Antibody variants against a Bacillales YD repeat-containing protein

The target is a YD repeat-containing protein from Bacillales: MAVFVLMLKEFEDEERVVYQYGPNEDLMGRIEYDKKNGVINQLSQIDSQEFADEFFFKRAGRRLSRMIIKENQNFVDRTTIES

The starting antibody Fv has a heavy chain (HC) and a light chain (LC), each numbered sequentially: VH: EVQLVESGGGLVQPGGSLRLSCAASGFKFKVSPMNWVRQAPGKGLEWVGEIDRKSKGGTTHYAESVKGRFTISRDDSKNSLYLQMNSLKTEDTAVYYCARFPKSDDGQFPYDYDEAPWGQGTTVTVSS VL: DIVMTQTPLSLSVTPGQPASISCKSSQSLLDSNGDNALNWVLQKPGQSPQRLIYEASKRASGVPDRFSGSGSGTDFTLKISRVEAEDVGVYYCMQSYNGYTFGQGTKLEIK

This is the structural model for those sequences.
């Protein structure tokens, strides 16, 4: 069974970029890149007994890290990660 | 052009001390866990120890063979990793590498395994 | 401590032929996220080690696709589909589940 992680850009400004992440649009946690301090923070978890937040957060953090390091901080509006 | 450059190796007598340095460039050193690995002449690789990023407490861990004698530290303002070696023994003779390794837990972000270099090594010889 | 055991310890291969190296851990390297904390490292003669594979099966940047990793839990395999002269060296598996531990290394030579 393939599991996809959906990421949707919530907003971006000079201070940070925030994404929603999760298995679908109805079930999302929130992840941020703090541009000033250079760290990724979890703003909220996926609230579900079926979907482990840790699994989705780790993959969302990896995708966001690649945008920061390899994609010249070009934060796309929507992306998916197949696991 | 991710680089790690080790320095400070040399010849030292048993019981002596030596401090190794590792200069990092081309990646985000401040958010990276860092490691020392050594290789005795004609032998395999042996992990020596790690230091986590300062924002996660800068916690250090050591192989049993060096615990209590070696200390890892870092200076993020200089992008530098250090290994202080005390009470050196002949079995500490090796080439010492600094390296960045991936972690198995929640991961440390931001990171990129493609930016996880090994240095070129510096030789430490402990001999009478 | 997690013990890593590699087999064989030495391997001699005709150019163009496949090679396979086994790595076994004393405990599972599979974490709660479904990721295996198993890495493969190559040290070519006279050089520092270089990364090949992370998370059991993912190739590092610049690593040719003739290298592939597989396995999960305690049993892992590195395969080279067609050995080339530049592939000579010592291959190490390394667990990154709890601390770090290297296997003994597997020396690959050309026949």

All structures and effects on binding here are a model's predictions, plausible but not measured.

I only have budget for designs that improve binding. Does N to Y at LC position 33 qualify? It qualifies; predicted binding goes up. The starting antibody has no reliable placement on the target. With this CDR-L1 replacement it settles, with LC Y33 lying against target E54 and K58 and making a backbone hydrogen bond to target R59. This becomes the running best.

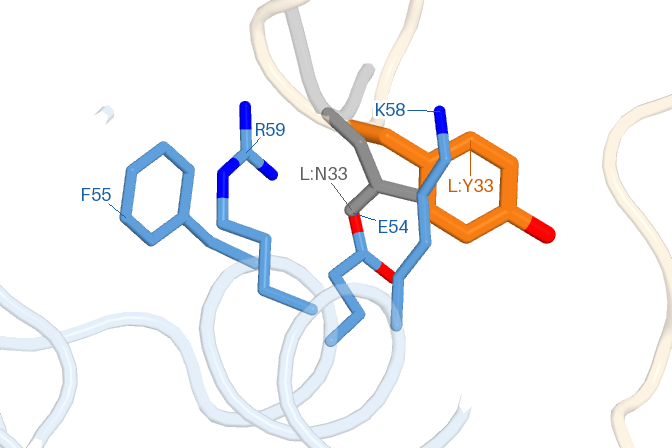
N to Y at LC position 33, with the old side chain gray, the new one orange, and target E54, F55, K58 and R59 blue. Dashes in these pictures mark polar contacts in a single prediction; the text follows the consensus of the predictions, so the two can differ.

Could you tell me whether Y to F at HC position 113 tends to improve or spoil binding? It seems to do neither in the model. Both rings rest against target R62, suggesting that this CDR-H3 residue can do without its hydroxyl here. The running best keeps tyrosine.

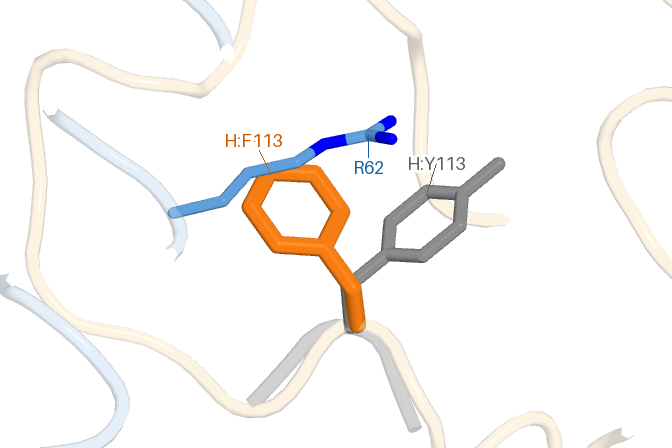
Y to F at HC position 113, beside target R62.

True or false: compared with the running best, Y to V at LC position 33 changes binding very little? True, as modelled. Valine still meets target E54 and K58 and adds F55, but loses the backbone bond to R59. Target K58 swaps its salt bridge from LC E55 to LC D31. A smaller nonpolar side chain apparently serves about as well, and tyrosine stays.

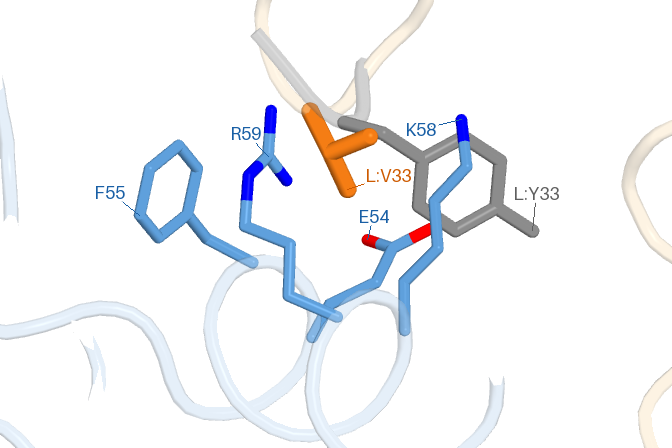
Y to V at LC position 33, with target E54, F55, K58 and R59.

Is the design with D to Y at HC position 112 a stronger or weaker binder than the running best? Weaker, by prediction. The CDR-H3 aspartate touches target I69 and forms a salt bridge with target K70. Neutral tyrosine cannot supply that charge pairing, which may be why the antibody's placement becomes uncertain. Aspartate stays.

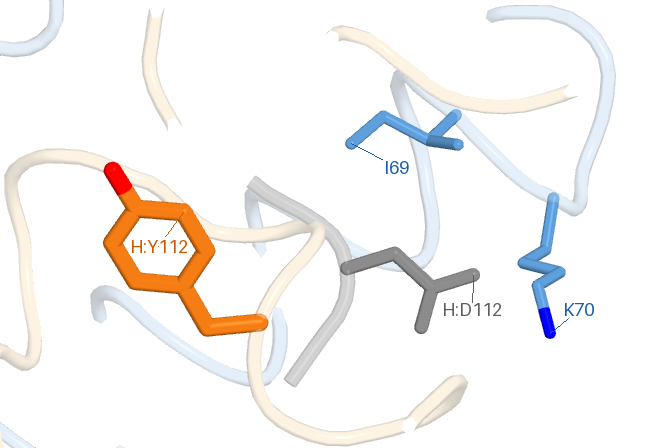
D to Y at HC position 112, with the variant laid onto the earlier pose near target I69 and K70.

If I can only afford improvements, does G to F at HC position 107 qualify? It does; predicted binding rises sharply. Glycine only grazes target I40, whereas phenylalanine reaches from CDR-H3 to F57 and K58 on a target helix, probably burying more nonpolar surface. HC Q108 also gains contact with target V39, and HC P110 with target S65. This is the new running best.

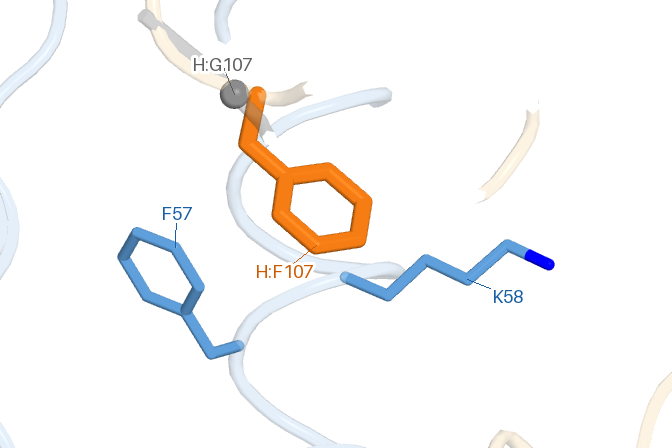
G to F at HC position 107, with target F57 and K58.

Taken together, do F to G at HC position 107, Y to I at HC position 111, G to W at LC position 34 and K to T at LC position 58 tend to improve or spoil binding? They tend to improve it in the model, and all are carried forward.

The pose shifts. HC G107 and F109 now pair backbone to backbone with target strand residues Q42 and I40, respectively, while HC Q108 trades its backbone bond with target I40 for a hydrogen bond to N41. Where HC Y111 made a backbone hydrogen bond to target S65, isoleucine nestles among target Y33, G38, V39, I40 and I68, a largely nonpolar patch.

LC W34 covers target F55 and makes a backbone hydrogen bond to R59, both of which glycine hardly reached. In CDR-L2, LC T58 has no lasting contact but removes a positive charge near target R62. No single replacement can be given the credit.

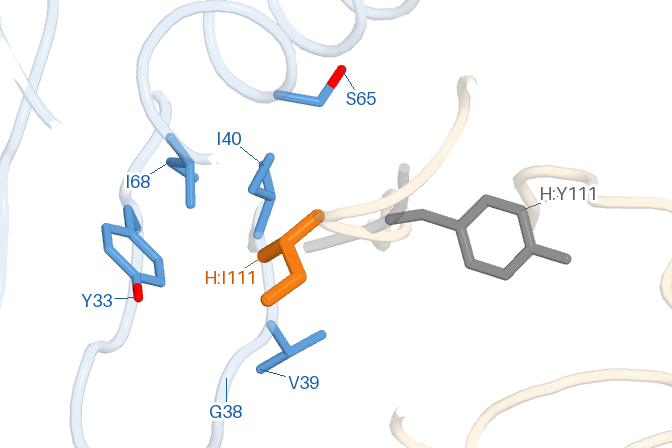
Y to I at HC position 111, with the old binder laid onto the new pose among target Y33, V39, I40, S65 and I68.

True or false: F to Q at HC position 109 makes little difference to binding? False; predicted binding deteriorates badly. Besides pairing with the backbone of target I40, phenylalanine fits between that residue and K58, G61 and R62 of the target helix. Polar, flexible glutamine is probably a poor filler for this space, and the model finds no dependable pose. Phenylalanine stays.

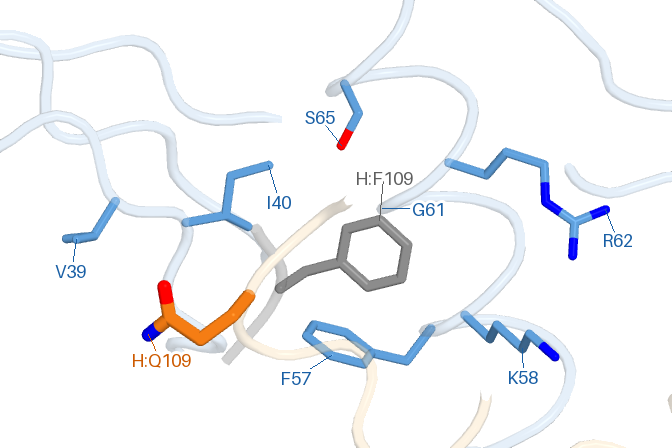
F to Q at HC position 109, with target I40, K58, G61, R62 and their neighbours.

Does D to W at LC position 35 give a stronger or weaker binder than the running best? Much weaker, the model predicts. This CDR-L1 aspartate forms salt bridges with target K58, R59 and R62. Tryptophan still lies against K58 but cannot balance those positive charges, and LC E55 loses its bridge to target K58 too. A new bridge from HC D114 to target R66 evidently fails to compensate, so aspartate stays.

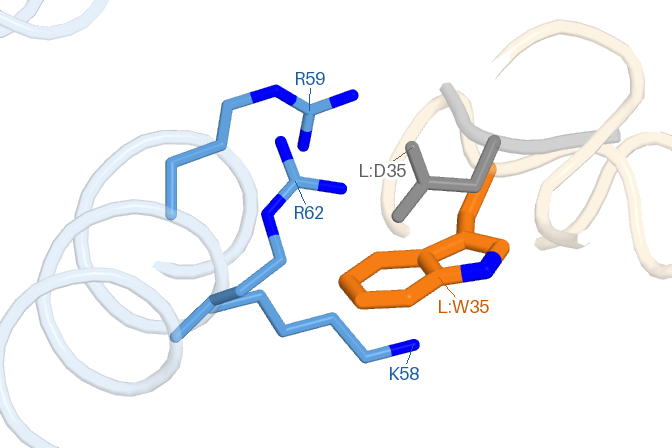
D to W at LC position 35, with target K58, R59 and R62.

My budget covers only gains in binding. Does D to L at LC position 35 qualify? It doesn't; computed binding drops steeply. Leucine touches target K58 and R59, but the aspartate's salt bridges vanish, as does the one from LC E55 to target K58. LC T58 gains a hydrogen bond to target R62. Since leucine is close to aspartate in size, lost charge explains both replacements here better than bulk does. The running best is unchanged.

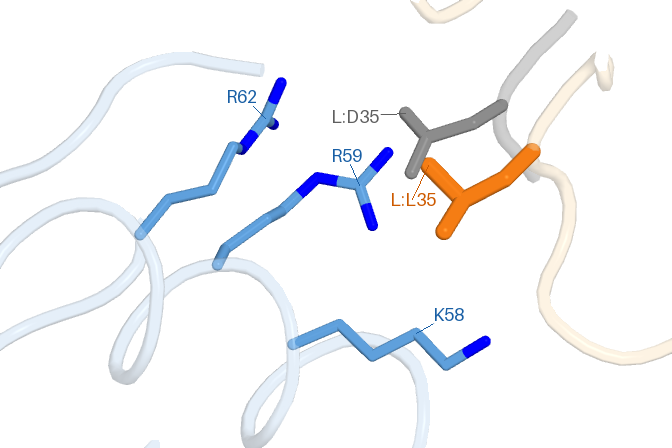
D to L at LC position 35, with target K58, R59 and R62.

Would you expect S to T at HC position 104, F to I at HC position 109, D to N at HC position 112 and Y to T at LC position 33 together to improve or spoil binding? They are predicted to spoil it severely, and none is kept.

HC I109 retains the backbone pairing with target I40 and touches F57 and G61, but no longer reaches K58 or R62. HC T104, like serine, only brushes target K58, and HC N112 loses a faint contact with target I69. LC T33 keeps the tyrosine's contacts, adding target F55 and a hydrogen bond to K58. Elsewhere, HC I111 gains target I69, while LC E55 loses its bridge to target K58. Losing the HC F109 ring is a plausible cause, though this design does not isolate it.

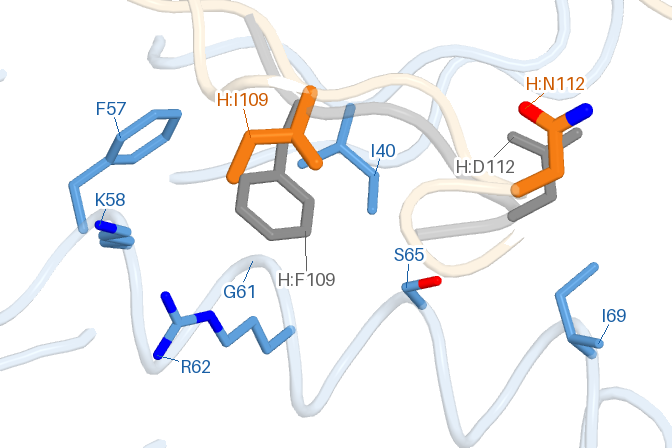
F to I at HC position 109 and D to N at HC position 112, with target residues including I40, F57, K58, R62 and I69.

True or false: Y to I at HC position 113 leaves binding much as it is? False; modelled binding deteriorates greatly. Tyrosine rests on target R62, whereas isoleucine merely skims target S65, and LC E55 also stops packing against R62. Given that phenylalanine was tolerated earlier, a flat ring against the arginine seems to be what matters. Tyrosine stays.

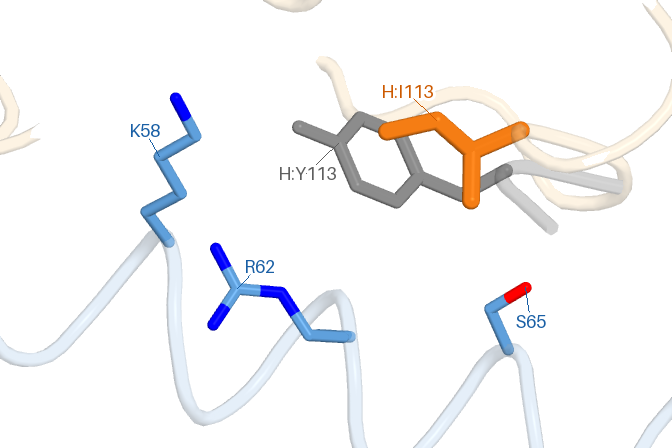
Y to I at HC position 113, with target K58, R62 and S65.

Is the design with G to Y at HC position 107 stronger or weaker than the running best? Far weaker, by prediction. Tyrosine reaches target F57, but the backbone bonds from HC G107 to target Q42 and from HC F109 to target I40 disappear, and the loop returns to contacts it had before the pose shifted. Phenylalanine helped here in that earlier setting, so the likely lesson is that a ring suits the old arrangement and glycine the new one. Glycine stays.

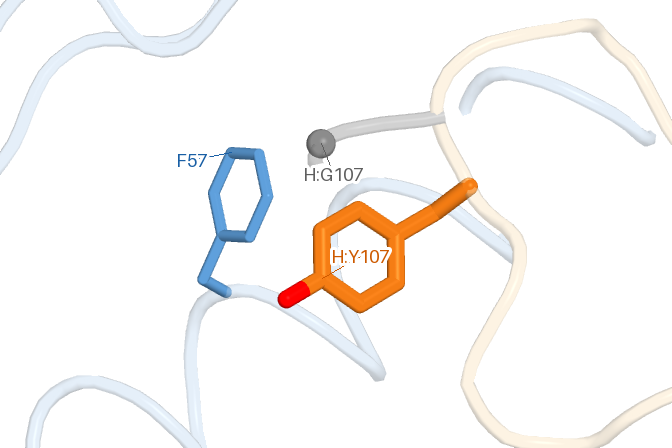
G to Y at HC position 107, with the old binder laid onto the new pose beside target F57.

With money only for tighter binders, does S to I at HC position 104 qualify? It does; expected binding goes up. Serine scarcely reaches target K58, while the larger isoleucine sits against it, plausibly using the lysine's hydrocarbon stem. HC V31 gains contact with target V39, HC F109 with target F57, and HC Y113 hydrogen-bonds to target K58. Although target R62 loses its bridge to LC D35 and its packing with LC E55, this becomes the running best.

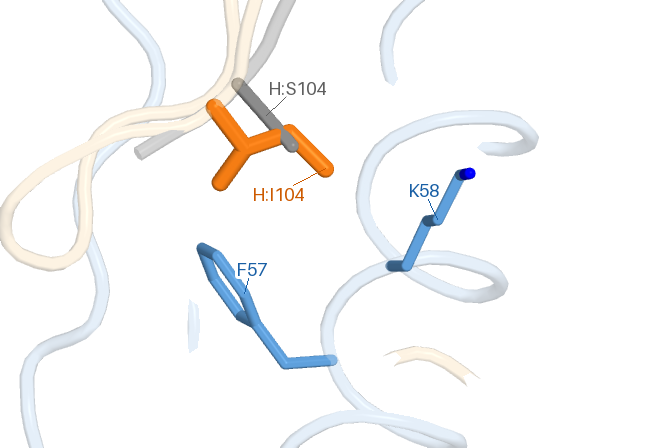
S to I at HC position 104, with target F57 and K58.

Could you let me know whether W to Y at LC position 34 improves or spoils binding? The prediction suggests neither. Both aromatic side chains cover target F55, and tyrosine's added contact with target A52 brings no clear benefit. Tryptophan stays.

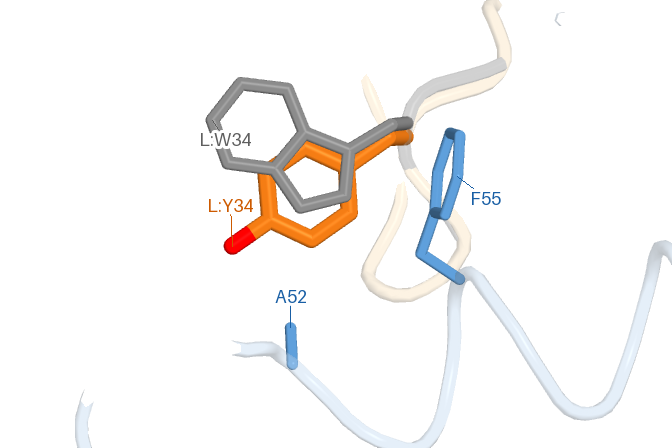
W to Y at LC position 34, with target A52 and F55.

True or false: combining Q to S at HC position 108, I to L at HC position 111, Y to N at LC position 33 and W to G at LC position 34 changes binding very little? False; predicted binding falls a long way, and the antibody cannot be placed reliably. In the running best, HC Q108 holds target V39 and N41, HC I111 fills the nonpolar patch, and the LC pair meets target E54, F55, K58 and R59. Disturbing both loops probably removes too much support, but the blame cannot be divided. None is kept.

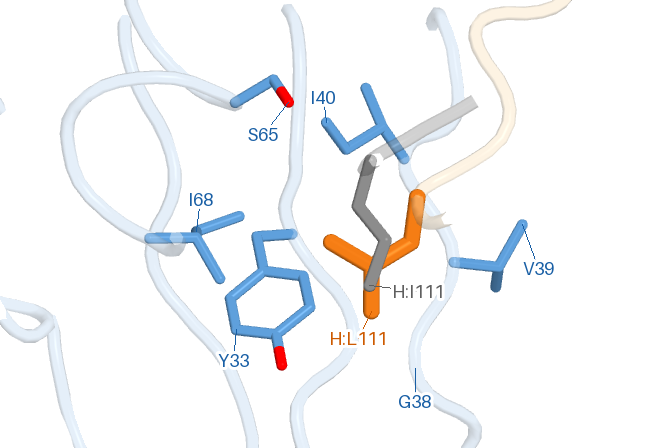
I to L at HC position 111, with target Y33, G38, V39, I40, S65 and I68.

Does S to R at LC position 32 make a stronger or weaker binder? Neither; it is predicted to be about on par with the running best. A hydrogen bond to target E54 gives way to packing and a salt bridge with it. HC D114 gains a bridge to target R66, while HC Q108 loses contact with target V39. The contacts do not show why the added charge pairs bring no gain. Serine stays.

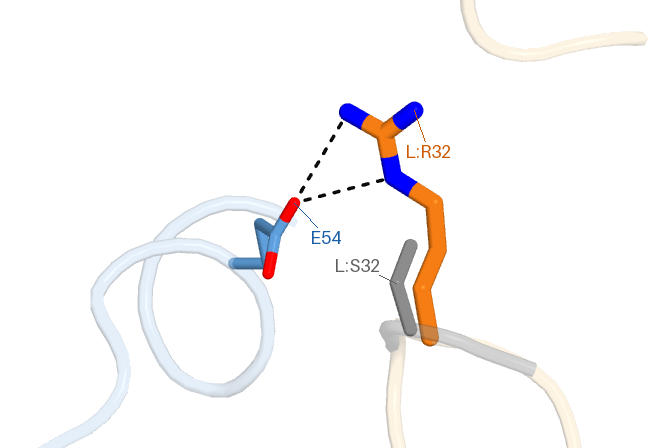
S to R at LC position 32, beside target E54.

Which design comes out best overall? It is the one that adds S to I at HC position 104, and it is predicted to bind far better than the start. It also carries Y to I at HC position 111 and, in the LC, N to Y at position 33, G to W at position 34 and K to T at position 58.

Its sequence is: VH: EVQLVESGGGLVQPGGSLRLSCAASGFKFKVSPMNWVRQAPGKGLEWVGEIDRKSKGGTTHYAESVKGRFTISRDDSKNSLYLQMNSLKTEDTAVYYCARFPKIDDGQFPIDYDEAPWGQGTTVTVSS VL: DIVMTQTPLSLSVTPGQPASISCKSSQSLLDSYWDNALNWVLQKPGQSPQRLIYEASTRASGVPDRFSGSGSGTDFTLKISRVEAEDVGVYYCMQSYNGYTFGQGTKLEIK

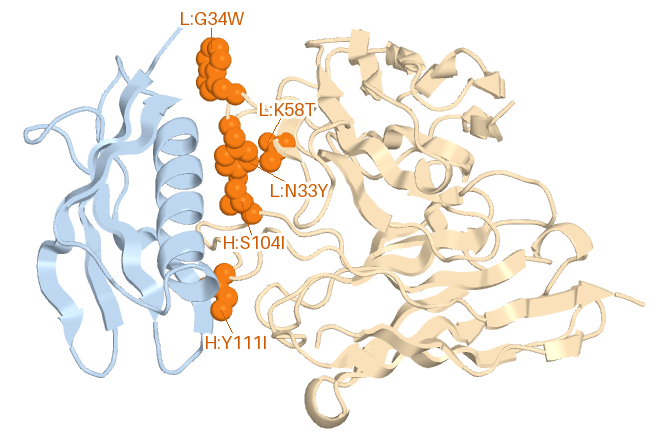
The whole final complex, with the target pale blue, the binder pale orange and side chains that differ from the start as orange spheres.

What does this target want from a binder? The predictions favor a CDR-H3 that pairs with the target strand at I40 and Q42 through HC F109 and G107, with HC Q108 bonding to target N41. They favor aromatic rings at HC 109, between strand and helix, and at HC 113, against target R62. Isoleucine suits HC 104, beside target K58, and appears to suit HC 111 in the nonpolar patch.

In the LC, the predictions favor negative charge facing target K58, R59 and R62, supplied by LC D35 and E55. Tyrosine or valine serves at LC 33, and tryptophan or tyrosine at LC 34. They argue against uncharged hydrophobic residues at LC 35, losing the ring at HC 109 or 113, and a bulky residue at HC 107 once its backbone pairs with the strand. Tyrosine at HC 112 is also disfavored, at least in the earlier pose.